The target is the PE domain-containing protein from *Nonomuraea phyllanthi*, possibly only one domain of it.

Target sequence: MPEQPDELAFAEQELLGIAREVAKLGGGLDTVGTDHHTATAATWAAVTDDEYGRAFRRVHEPRLEALNQLLTLLARQVNERVDEVGVQARGTYRRAEDDSTIRTAEA

Starting binder, a minibinder: DKKIKKLIKIVGRSLMGQYLEIAPGLIQLFKKADKKRRKKIIANMKKKKKIMKRQAKFLSEDEDDDEKYQKILKEFGKILNFMEKN

Backbone model:
């Protein structure tokens, strides 16, 4: 466990850097999901309302919806990890800050 | 985080692959369509190609992914070219 302010600041900066990278990943996954929705809508716009078009949709819609659900869940997991890392970083910094506040609060 | 990257790879392969899995049905819909609907299908395919390029760039985690996704894009482009000529 780091005991010096510089070590705590470095650890927090490292964790915040990881959090930023994971947040970037989460944002990208959100975009991939939105794009999947747009591409899926374009697919359905091409489908006629006849026996063939209905069969085509029946075959492919479950798979496309499953992908949508998987992308949504994956983006959620990544974004929740961002929050988790951020809490850990603030917790580490807050403990060091609380110690410093106790020492300096008497001034 | 290794687990998240593995999941992204699995989902990414499935997502990019479905563009080609759907293609035979779209070709049949195109062949049956009148000129007005064919133009709409082509416009939608062009929109999809732009989306595919963006998705492939983001989802590619290594050289194997890049090669696979570029192959999918190339095959999709051949299908679009076929549609534009007919």
């Amino acid at each position: 466990m780091p005991e010096q302010p510089d070590e705590l600041a470095f650890a927090e900066q490292e964790l915040l850097g990881i959090a930023r990278e994971v947040a970037k990943l989460g944002g990208g996954l959100d975009t991939v999901g939105t794009d999947h929705h747009t591409a899926t809508a374009a697919t359905w716009a091409a489908v006629t309302d006849d026996e063939y078009g209905r069969a085509f949709r029946r075959v492919h819609e479950p798979r496309l919806e499953a992908l949508n659900q998987l992308l949504t869940l994956l983006a959620r997991q990544v974004n929740e990890r961002v929050d988790e890392v951020g809490v850990q970083a603030r917790g580490t910094y807050r403990r060091a800050e609380d110690d410093s506040t106790i020492r300096t609060a008497e001034a | 985080d290794k687990k998240i990257k593995k999941l992204i790879k699995i989902v990414g392969r499935s997502l990019m692959g479905q563009y080609l899995e759907i293609a035979p049905g779209l070709i049949q819909l195109f062949k049956k369509a009148d000129k007005k609907r064919r133009k709409k299908i082509i416009a939608n395919m062009k929109k999809k190609k732009k989306i595919m390029k963006r998705q492939a760039k983001f989802l590619s985690e290594d050289e194997d992914d890049d090669e696979k996704y570029q192959k999918i894009l190339k095959e999709f482009g051949k299908i679009l070219n076929f549609m534009e000529k007919n």

Structures and binding outcomes alike were computed, judged from how a structure prediction model rated each interface, and nothing was measured.

The first mutant combined D1E, L7K, Q28M and I41N in the binder. In this model, the four mutations together appeared to leave the binder much worse at binding the target. In the starting design, Asp1 formed a salt bridge with the target's Arg81, Leu7 lay against Leu74, Gln28 rested on Tyr52, and Ile41 only grazed Ala46. The mutant settled into no reliable pose, so its new contacts are unknown. D1E kept its negative charge; L7K, which set a positive charge against oily Leu74, is a likelier source of trouble, though nothing isolates it. The starting design was kept.

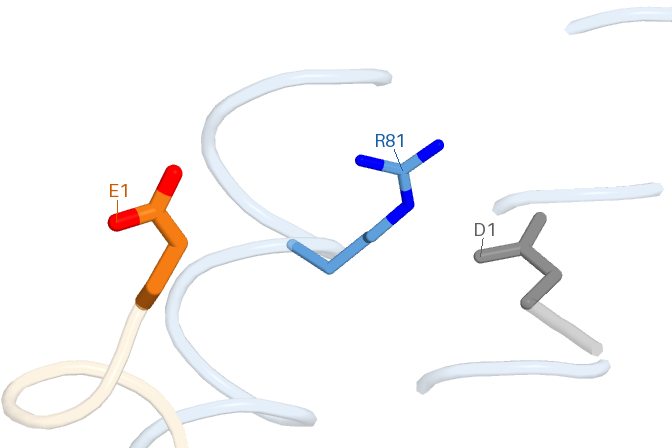
Close-up of D1E, with the old side chain in gray, the new one in orange and the target's Arg81 in blue, the mutant laid onto the earlier design's pose. These views use one predicted model apiece and draw its polar contacts as dashes; a bond that most other predictions lack is treated as absent in the text.

The next mutant carried I22R, Q28F, K32R and N44Q. This form of the binder was predicted to grip the target about as tightly as before. Arg22 still covered the target's Phe56, His60 and Leu64 and added an H-bond to His60. Phe28 stayed on Tyr52, and Arg32 now reached that ring too. Gln44 spread over Ala42, Ala45 and Ala46 but lost the H-bond that Asn44 had made to the backbone of Ala42. Elsewhere, the binder's Glu21 lost its salt bridge with the target's Arg63. Gains and losses may simply have cancelled. The mutations were not carried forward.

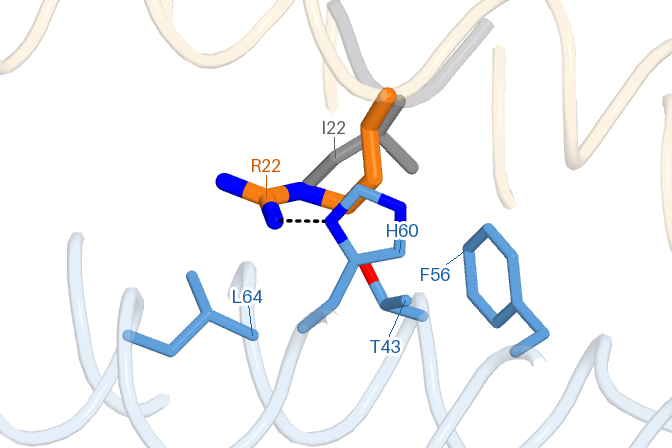
Close-up of I22R with the target's Thr43, Phe56, His60 and Leu64.

L15H, L26V and F58Y came next. The triple mutant's affinity for the target was estimated to be far lower than that of the best design so far. Before the change, Leu15 packed on the target's His36 and Leu71, Leu26 on Phe56, and Phe58 on Leu25, Gly28, Leu29 and Val32. No trustworthy pose emerged afterwards. All three positions faced largely oily surface, and the mutations either added polarity or trimmed bulk there, which may have weakened the packing. Which one mattered most can't be told. The starting design still stood.

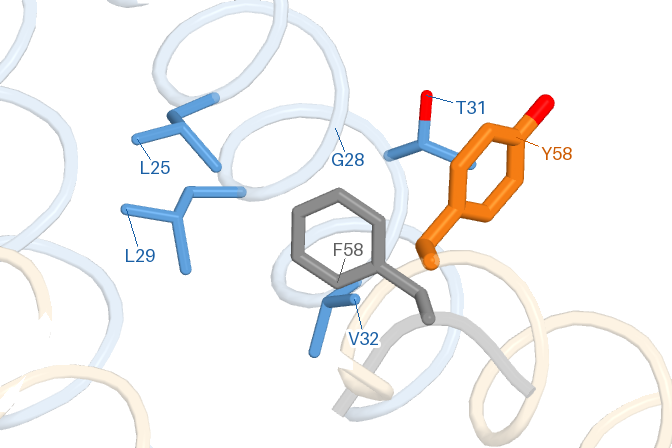
Close-up of F58Y with the target's Leu25, Gly28, Leu29, Thr31 and Val32.

Another mutant joined N44V, K48Y, I51N and Q55N, all on the binder's second helix. For this combination, predicted binding to the target was higher. Val44 gave up the H-bond to Ala42's backbone but packed on Ala42 and Thr43. Tyr48 kept both the contact with Ala39 and the H-bond to Thr43 that Lys48 had made. Ile51 had only packed on Asp35, Thr38 and Ala39, whereas Asn51 lay on Val32 and Asp35 and made an H-bond to Val32's backbone. Gln55 had previously made that bond; Asn55 hardly reached Val32. On the first helix, Tyr19 gained an H-bond to His36. An amide at position 51 may suit this polar spot better than an oily side chain, but the four mutations were never separated. All four were carried forward.

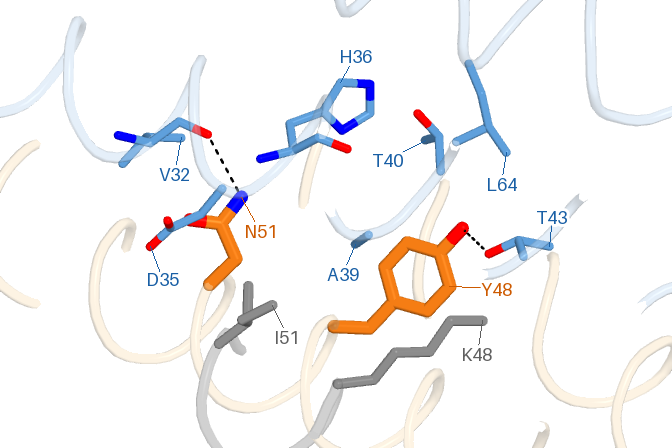
Close-up of I51N and K48Y with the target's Val32, Asp35, His36, Ala39, Thr40, Thr43 and Leu64.

I8L, L15A and V44A were then tried together. This variant was predicted to bind the target far less tightly than the best design so far. Leu8 kept Ile8's contacts with the target's Leu25, Leu29 and Leu74, so that swap looked harmless in the pose. Ala15, however, scarcely met Leu67, and Ala44 touched Ala42 but no longer Thr43. Asn51 also lost its H-bond to Val32's backbone. Shrinking two side chains probably left contacts unfilled. None of the three was kept.

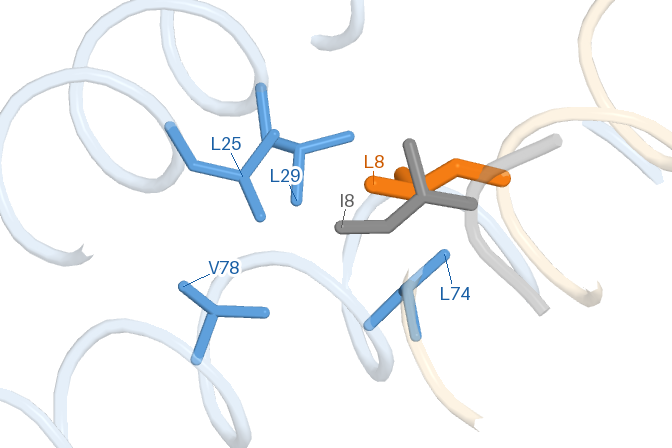
Close-up of I8L with the target's Leu25, Leu29, Leu74 and Val78.

The following mutant held I22H, G25M, V44I and Y48S. Versus the best design so far, it was probably much the weaker binder. Ile22 had packed on the target's Phe56 and His60, Gly25 had sat lightly near Tyr52 and Phe56, Val44 had covered Ala42 and Thr43, and Tyr48 had touched Ala39 and bonded to Thr43. The model could not place the mutant with confidence. Serine is far smaller than tyrosine and could not cover the same surface, one possible cost among several. The best design so far was unchanged.

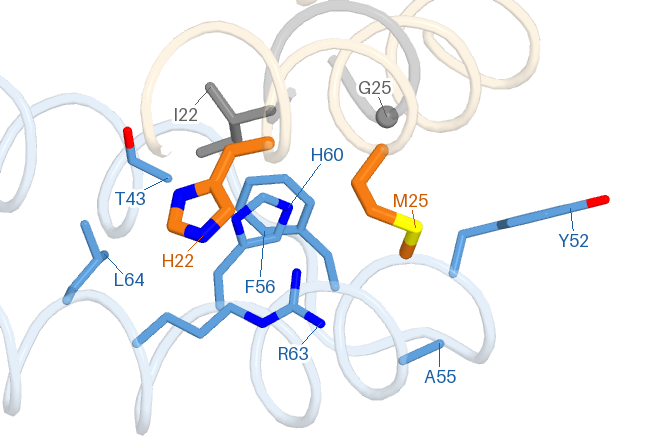
Close-up of I22H and G25M with the target's Thr43, Tyr52, Ala55, Phe56, His60, Arg63 and Leu64.

V11F, E21W, Y48Q and N51K followed. In this model, they appeared to leave the binder much worse at binding the target. Val11 had packed on the target's Leu71 and Leu74, the binder's Glu21 had paired with Arg63, Tyr48 had bonded to Thr43, and Asn51 had bonded to Val32's backbone. With no dependable pose, the replacements can't be traced. Tryptophan has no charge to offer Arg63, but the I22R combination had lost that salt bridge without a predicted drop, so this alone is a doubtful explanation. The mutations were dropped.

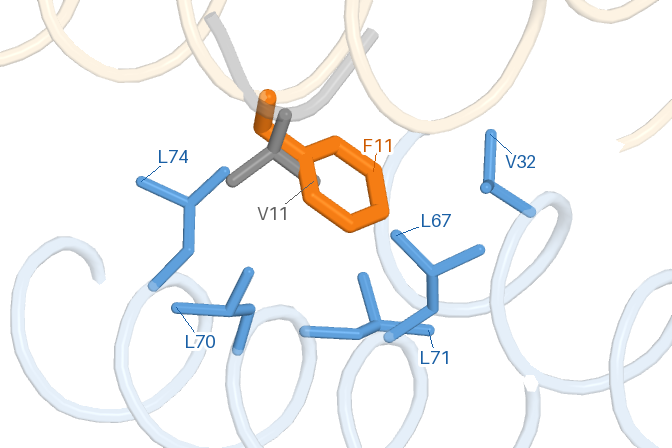
Close-up of V11F with the target's Val32, Leu67, Leu70, Leu71 and Leu74.

S14K, I22W and R37K made up another mutant. This form of the binder was predicted to grip the target far less tightly. Lys14, like Ser14, only brushed the target's Leu67. Trp22 kept Phe56 and His60 and added Leu64. Lys37 exchanged Arg37's packing on Thr48 and its H-bond to Ala46's backbone for contact with Val47 and salt bridges with Asp49 and Asp50. These contacts don't explain so large a drop. The best design so far stayed in place.

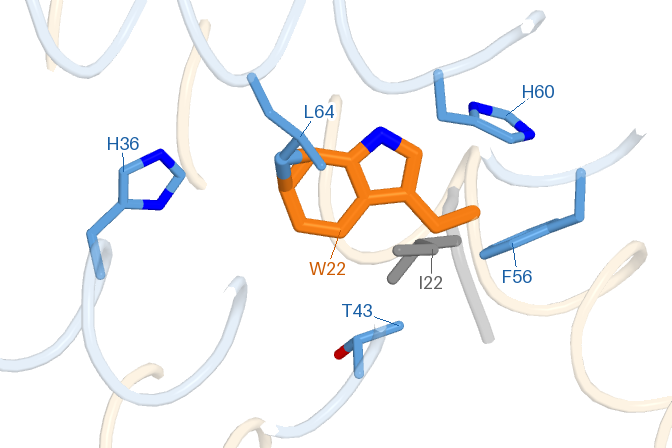
Close-up of I22W with the target's His36, Thr43, Phe56, His60 and Leu64.

Next were I8Q, L15M and Y19E. The variant's affinity for the target was estimated to be far lower than that of the best design so far. Ile8 had nestled against the target's Leu25, Leu29 and Leu74, Leu15 had met Leu67, and Tyr19 had packed on His36 and Leu64 while bonding to His36. The mutant's pose was too uncertain to read. A polar glutamine among three leucines is a plausible weakness, though Y19E was also a drastic change. Nothing was carried forward.

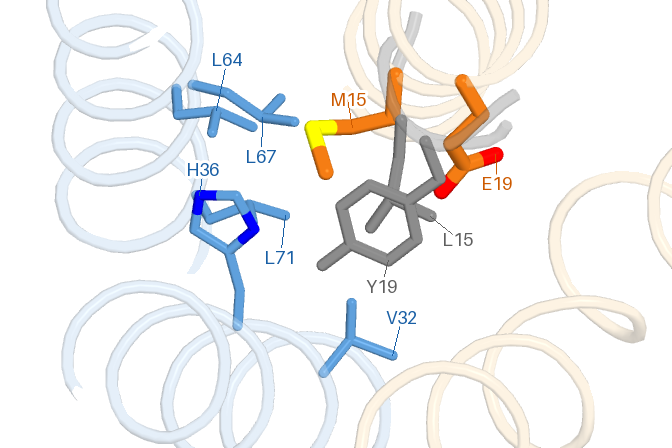
Close-up of L15M and Y19E with the target's Val32, His36, Leu64, Leu67 and Leu71, the mutant laid onto the earlier design's pose.

I4K, L29I and N51L were combined next. For this mutant, predicted binding to the target was much lower. Ile4 had packed on the target's Arg81; Lys4 moved to Gln77 but remained near Arg81. Ile29 kept Tyr52 and Phe56 and added Val47. Leu51 still covered Val32 and Asp35 and reached His36, but could not make Asn51's H-bond to Val32's backbone. Repulsion between the like charges of Lys4 and Arg81 may have contributed. The previous residues were retained.

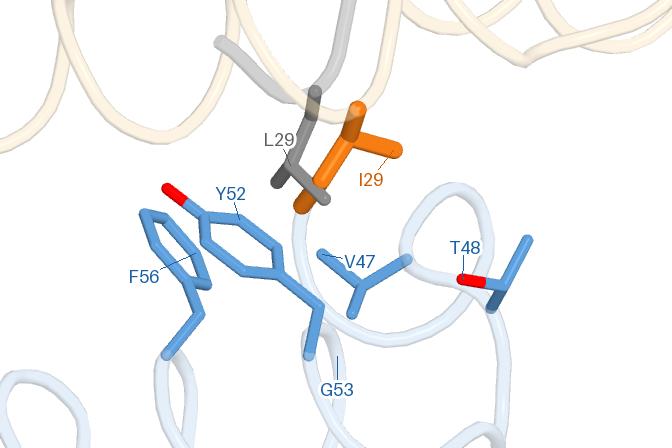
Close-up of L29I with the target's Val47, Thr48, Tyr52, Gly53 and Phe56.

I8V, L15M and R37I were tested together. This variant was predicted to bind the target about as tightly as the best design so far. Val8, smaller than Ile8, kept only the target's Leu29. Met15 packed on Val32 and His36 as well as Leu67. Ile37 stayed on Thr48 but lost Arg37's H-bond to Ala46's backbone. Methionine's wider contact may have offset the losses. With no clear gain, the mutations were not adopted.

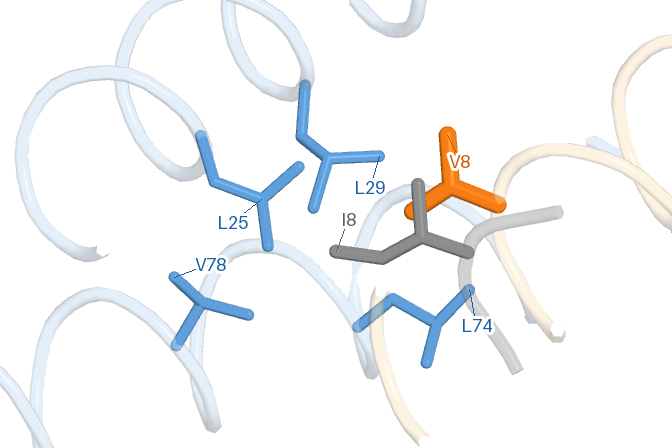
Close-up of I8V with the target's Leu25, Leu29, Leu74 and Val78.

Another mutant brought together K5R, I22W and L29R. Versus the best design so far, it was probably much the weaker binder. Lys5 had lain along the target's Leu25, Ile22 on Phe56 and His60, and Leu29 on Tyr52 and Phe56. No firm pose was found. L29R replaced an oily side chain with a charged one beside two aromatic rings, which may have cost packing, but I22W had also been part of an earlier poor combination. The best design so far was kept.

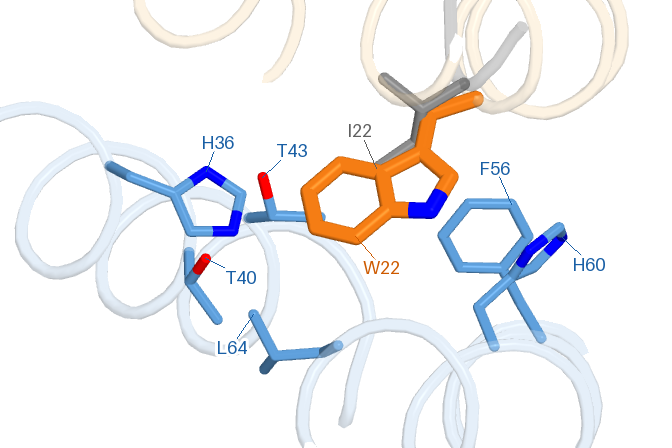
Close-up of I22W with the target's His36, Thr40, Thr43, Phe56, His60 and Leu64.

E21L, Y48A and F58M came next. In this model, they appeared to leave the binder much worse at binding the target. The binder's Glu21 had paired with the target's Arg63, Tyr48 had packed on Ala39 and bonded to Thr43, and Phe58 had rested on Gly28. The mutant's pose was unreliable. Alanine's side chain cannot form an H-bond, so Tyr48's link to Thr43 was probably lost, but the share of each mutation is unknown. None was retained.

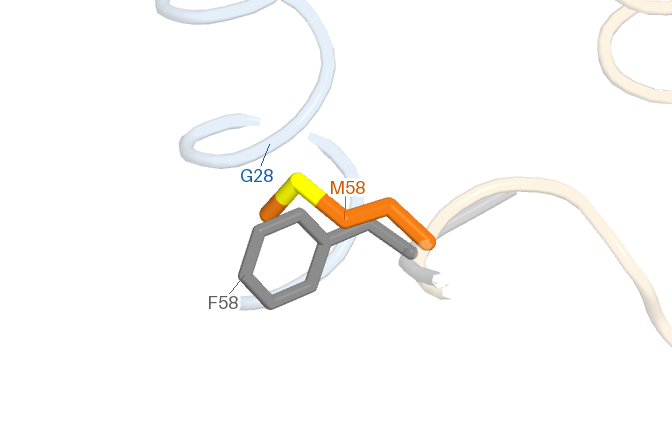
Close-up of F58M with the target's Gly28.

The next combination was I8F, L26R and Q28Y. This form of the binder was predicted to grip the target far less tightly. Phe8 kept the target's Leu25 and Leu74, gained Val78 and lost Leu29. Arg26 stayed on Phe56 and added an H-bond to Thr43, while Tyr28 remained on Tyr52. Farther off, Tyr19 lost Leu64 and Asn51 lost its H-bond to Val32's backbone. That last loss may have contributed, since the new side chains themselves were well placed. The mutations were set aside.

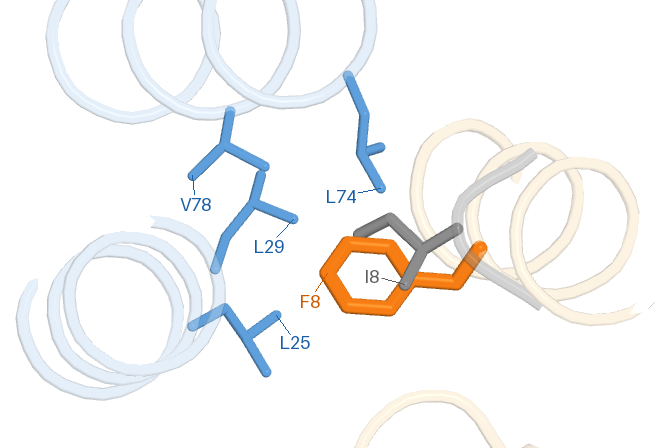
Close-up of I8F with the target's Leu25, Leu29, Leu74 and Val78.

S14V, V44L and Y48A were then combined. The variant's affinity for the target was estimated to be far lower than that of the best design so far. Ser14 had barely met the target's Leu67, Val44 had fitted against Ala42 and Thr43, and Tyr48 had packed on Ala39 and bonded to Thr43. The model offered no confident arrangement for the replacements. Y48A again removed a large aromatic side chain, a likely but unproven cause. The best design so far remained.

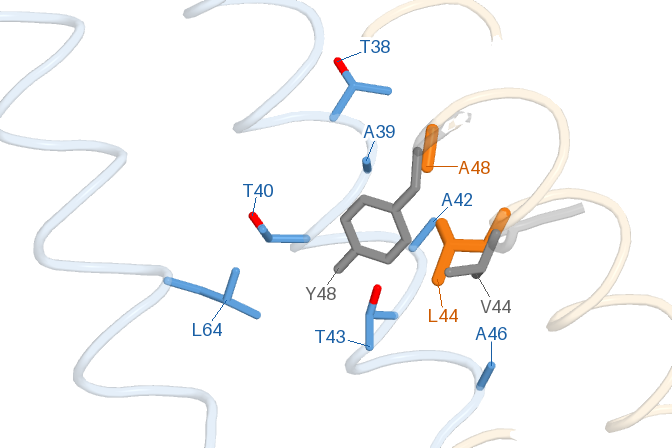
Close-up of V44L and Y48A with the target's Thr38, Ala39, Thr40, Ala42, Thr43, Ala46 and Leu64, the mutant laid onto the earlier design's pose.

Y19N, E21Y, L26E and N51G formed another mutant. For this combination, predicted binding to the target was much lower. Tyr19 had packed on the target's His36 and Leu64 and bonded to His36, the binder's Glu21 had paired with Arg63, Leu26 had covered Phe56, and Asn51 had bonded to Val32's backbone. The new pose could not be trusted. Glycine has no side chain with which to replace Asn51's H-bond, a probable loss among several. All four mutations were rejected.

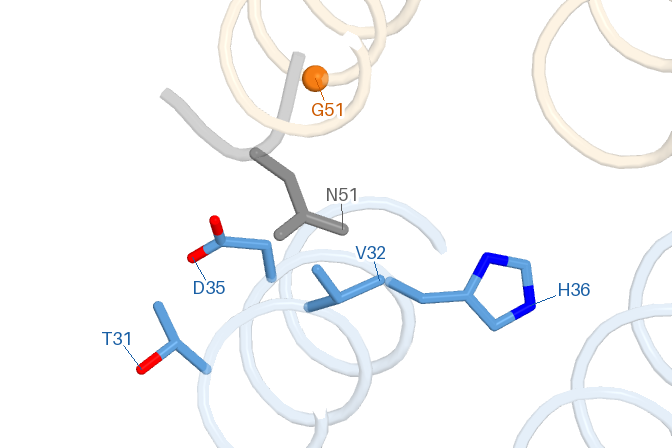
Close-up of N51G with the target's Thr31, Val32, Asp35 and His36.

I8R, Y19D, L29F and R54Y followed. This variant was predicted to bind the target far less tightly than the best design so far. Arg8 held only the target's Leu25, and Asp19 had no steady contact. Phe29 spread over Val47, Thr48, Tyr52, Gly53 and Phe56. Tyr54 stayed on Thr31 and Val32 but lost Arg54's salt bridge with Asp35. A charged Arg8 suits the leucine-lined site poorly, which may have outweighed Phe29's broader packing. The best design so far was unchanged.

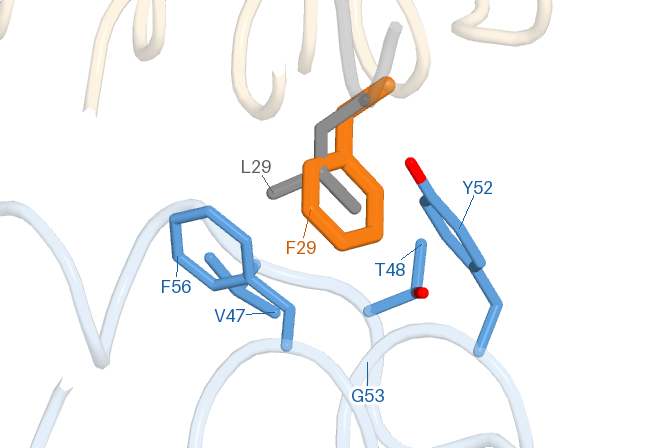
Close-up of L29F with the target's Val47, Thr48, Tyr52, Gly53 and Phe56.

Another mutant contained L7S, I22T and R54K. Versus the best design so far, it was probably the stronger binder. Ser7 still touched the target's Leu74, Thr22 still packed on Phe56 and His60, and Lys54 kept the salt bridge with Asp35. Around them, the binder's Lys5 shifted from the target's Leu25 to its Glu21, and Leu29 gained Val47, while Gln28 let go of Tyr52. The attraction between Lys5 and the target's Glu21 may have helped, though the three mutations were not tested apart. All three were carried forward.

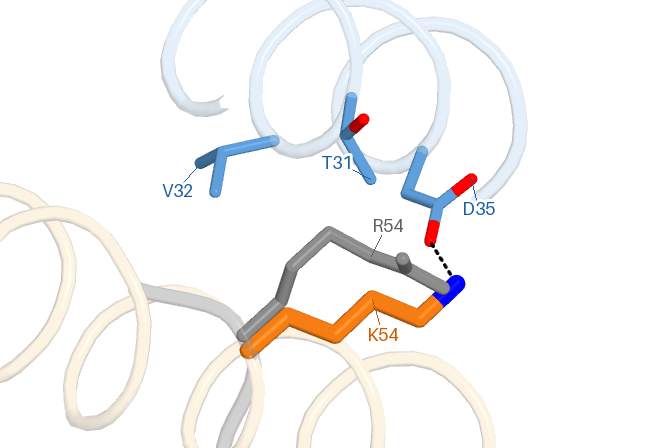
Close-up of R54K with the target's Thr31, Val32 and Asp35.

That was the last mutant, and it is the best design overall, predicted to bind far better than the starting one.

Final binder: DKKIKKSIKIVGRSLMGQYLETAPGLIQLFKKADKKRRKKIIAVMKKYKKNMKKNAKFLSEDEDDDEKYQKILKEFGKILNFMEKN

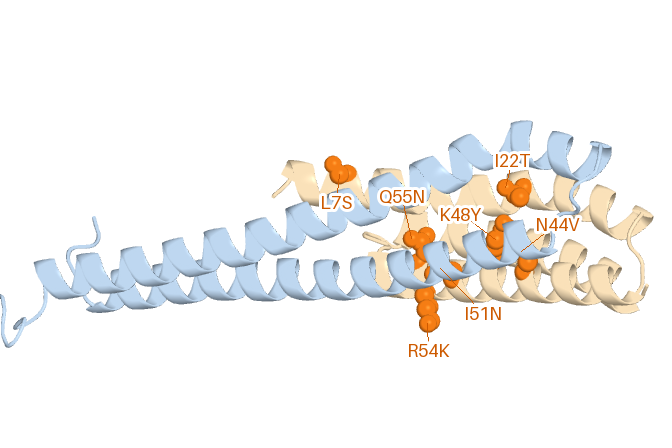
The whole final complex, with the target in pale blue, the binder in pale orange and the side chains that differ from the start as orange spheres.

Taken together, the predictions favor a binder whose first helix lays oily side chains along the target. Ile8 meets Leu25, Leu29 and Leu74; valine there was tolerated in one combination, while glutamine, arginine and phenylalanine appeared only in poor ones. Leucine or methionine seems to serve at 15, and leucine at 26 and 29, the last two against Phe56. Position 22 is more forgiving: arginine and threonine both occurred in combinations that held up, whereas tryptophan appeared only in poor ones. Serine was accepted at 7, where lysine came with a large predicted loss.

Polar partners matter too. The predictions favor Tyr19 beside His36, Tyr48 beside Ala39 and Thr43, and Asn51 bonding to Val32's backbone; every replacement tried for these three after they were in place came with a large predicted loss, always alongside other mutations. A small, oily valine fits at 44. Charges should oppose the target's: negative at 1 and 21 for Arg81 and Arg63, positive at 5 and 54 for Glu21 and Asp35. What to avoid is charge among the leucines around position 8, a positive charge at 4 near Arg81, and cutting down the larger side chains that cover the target. Because mutations were always tried in groups, these are leanings, not proven rules.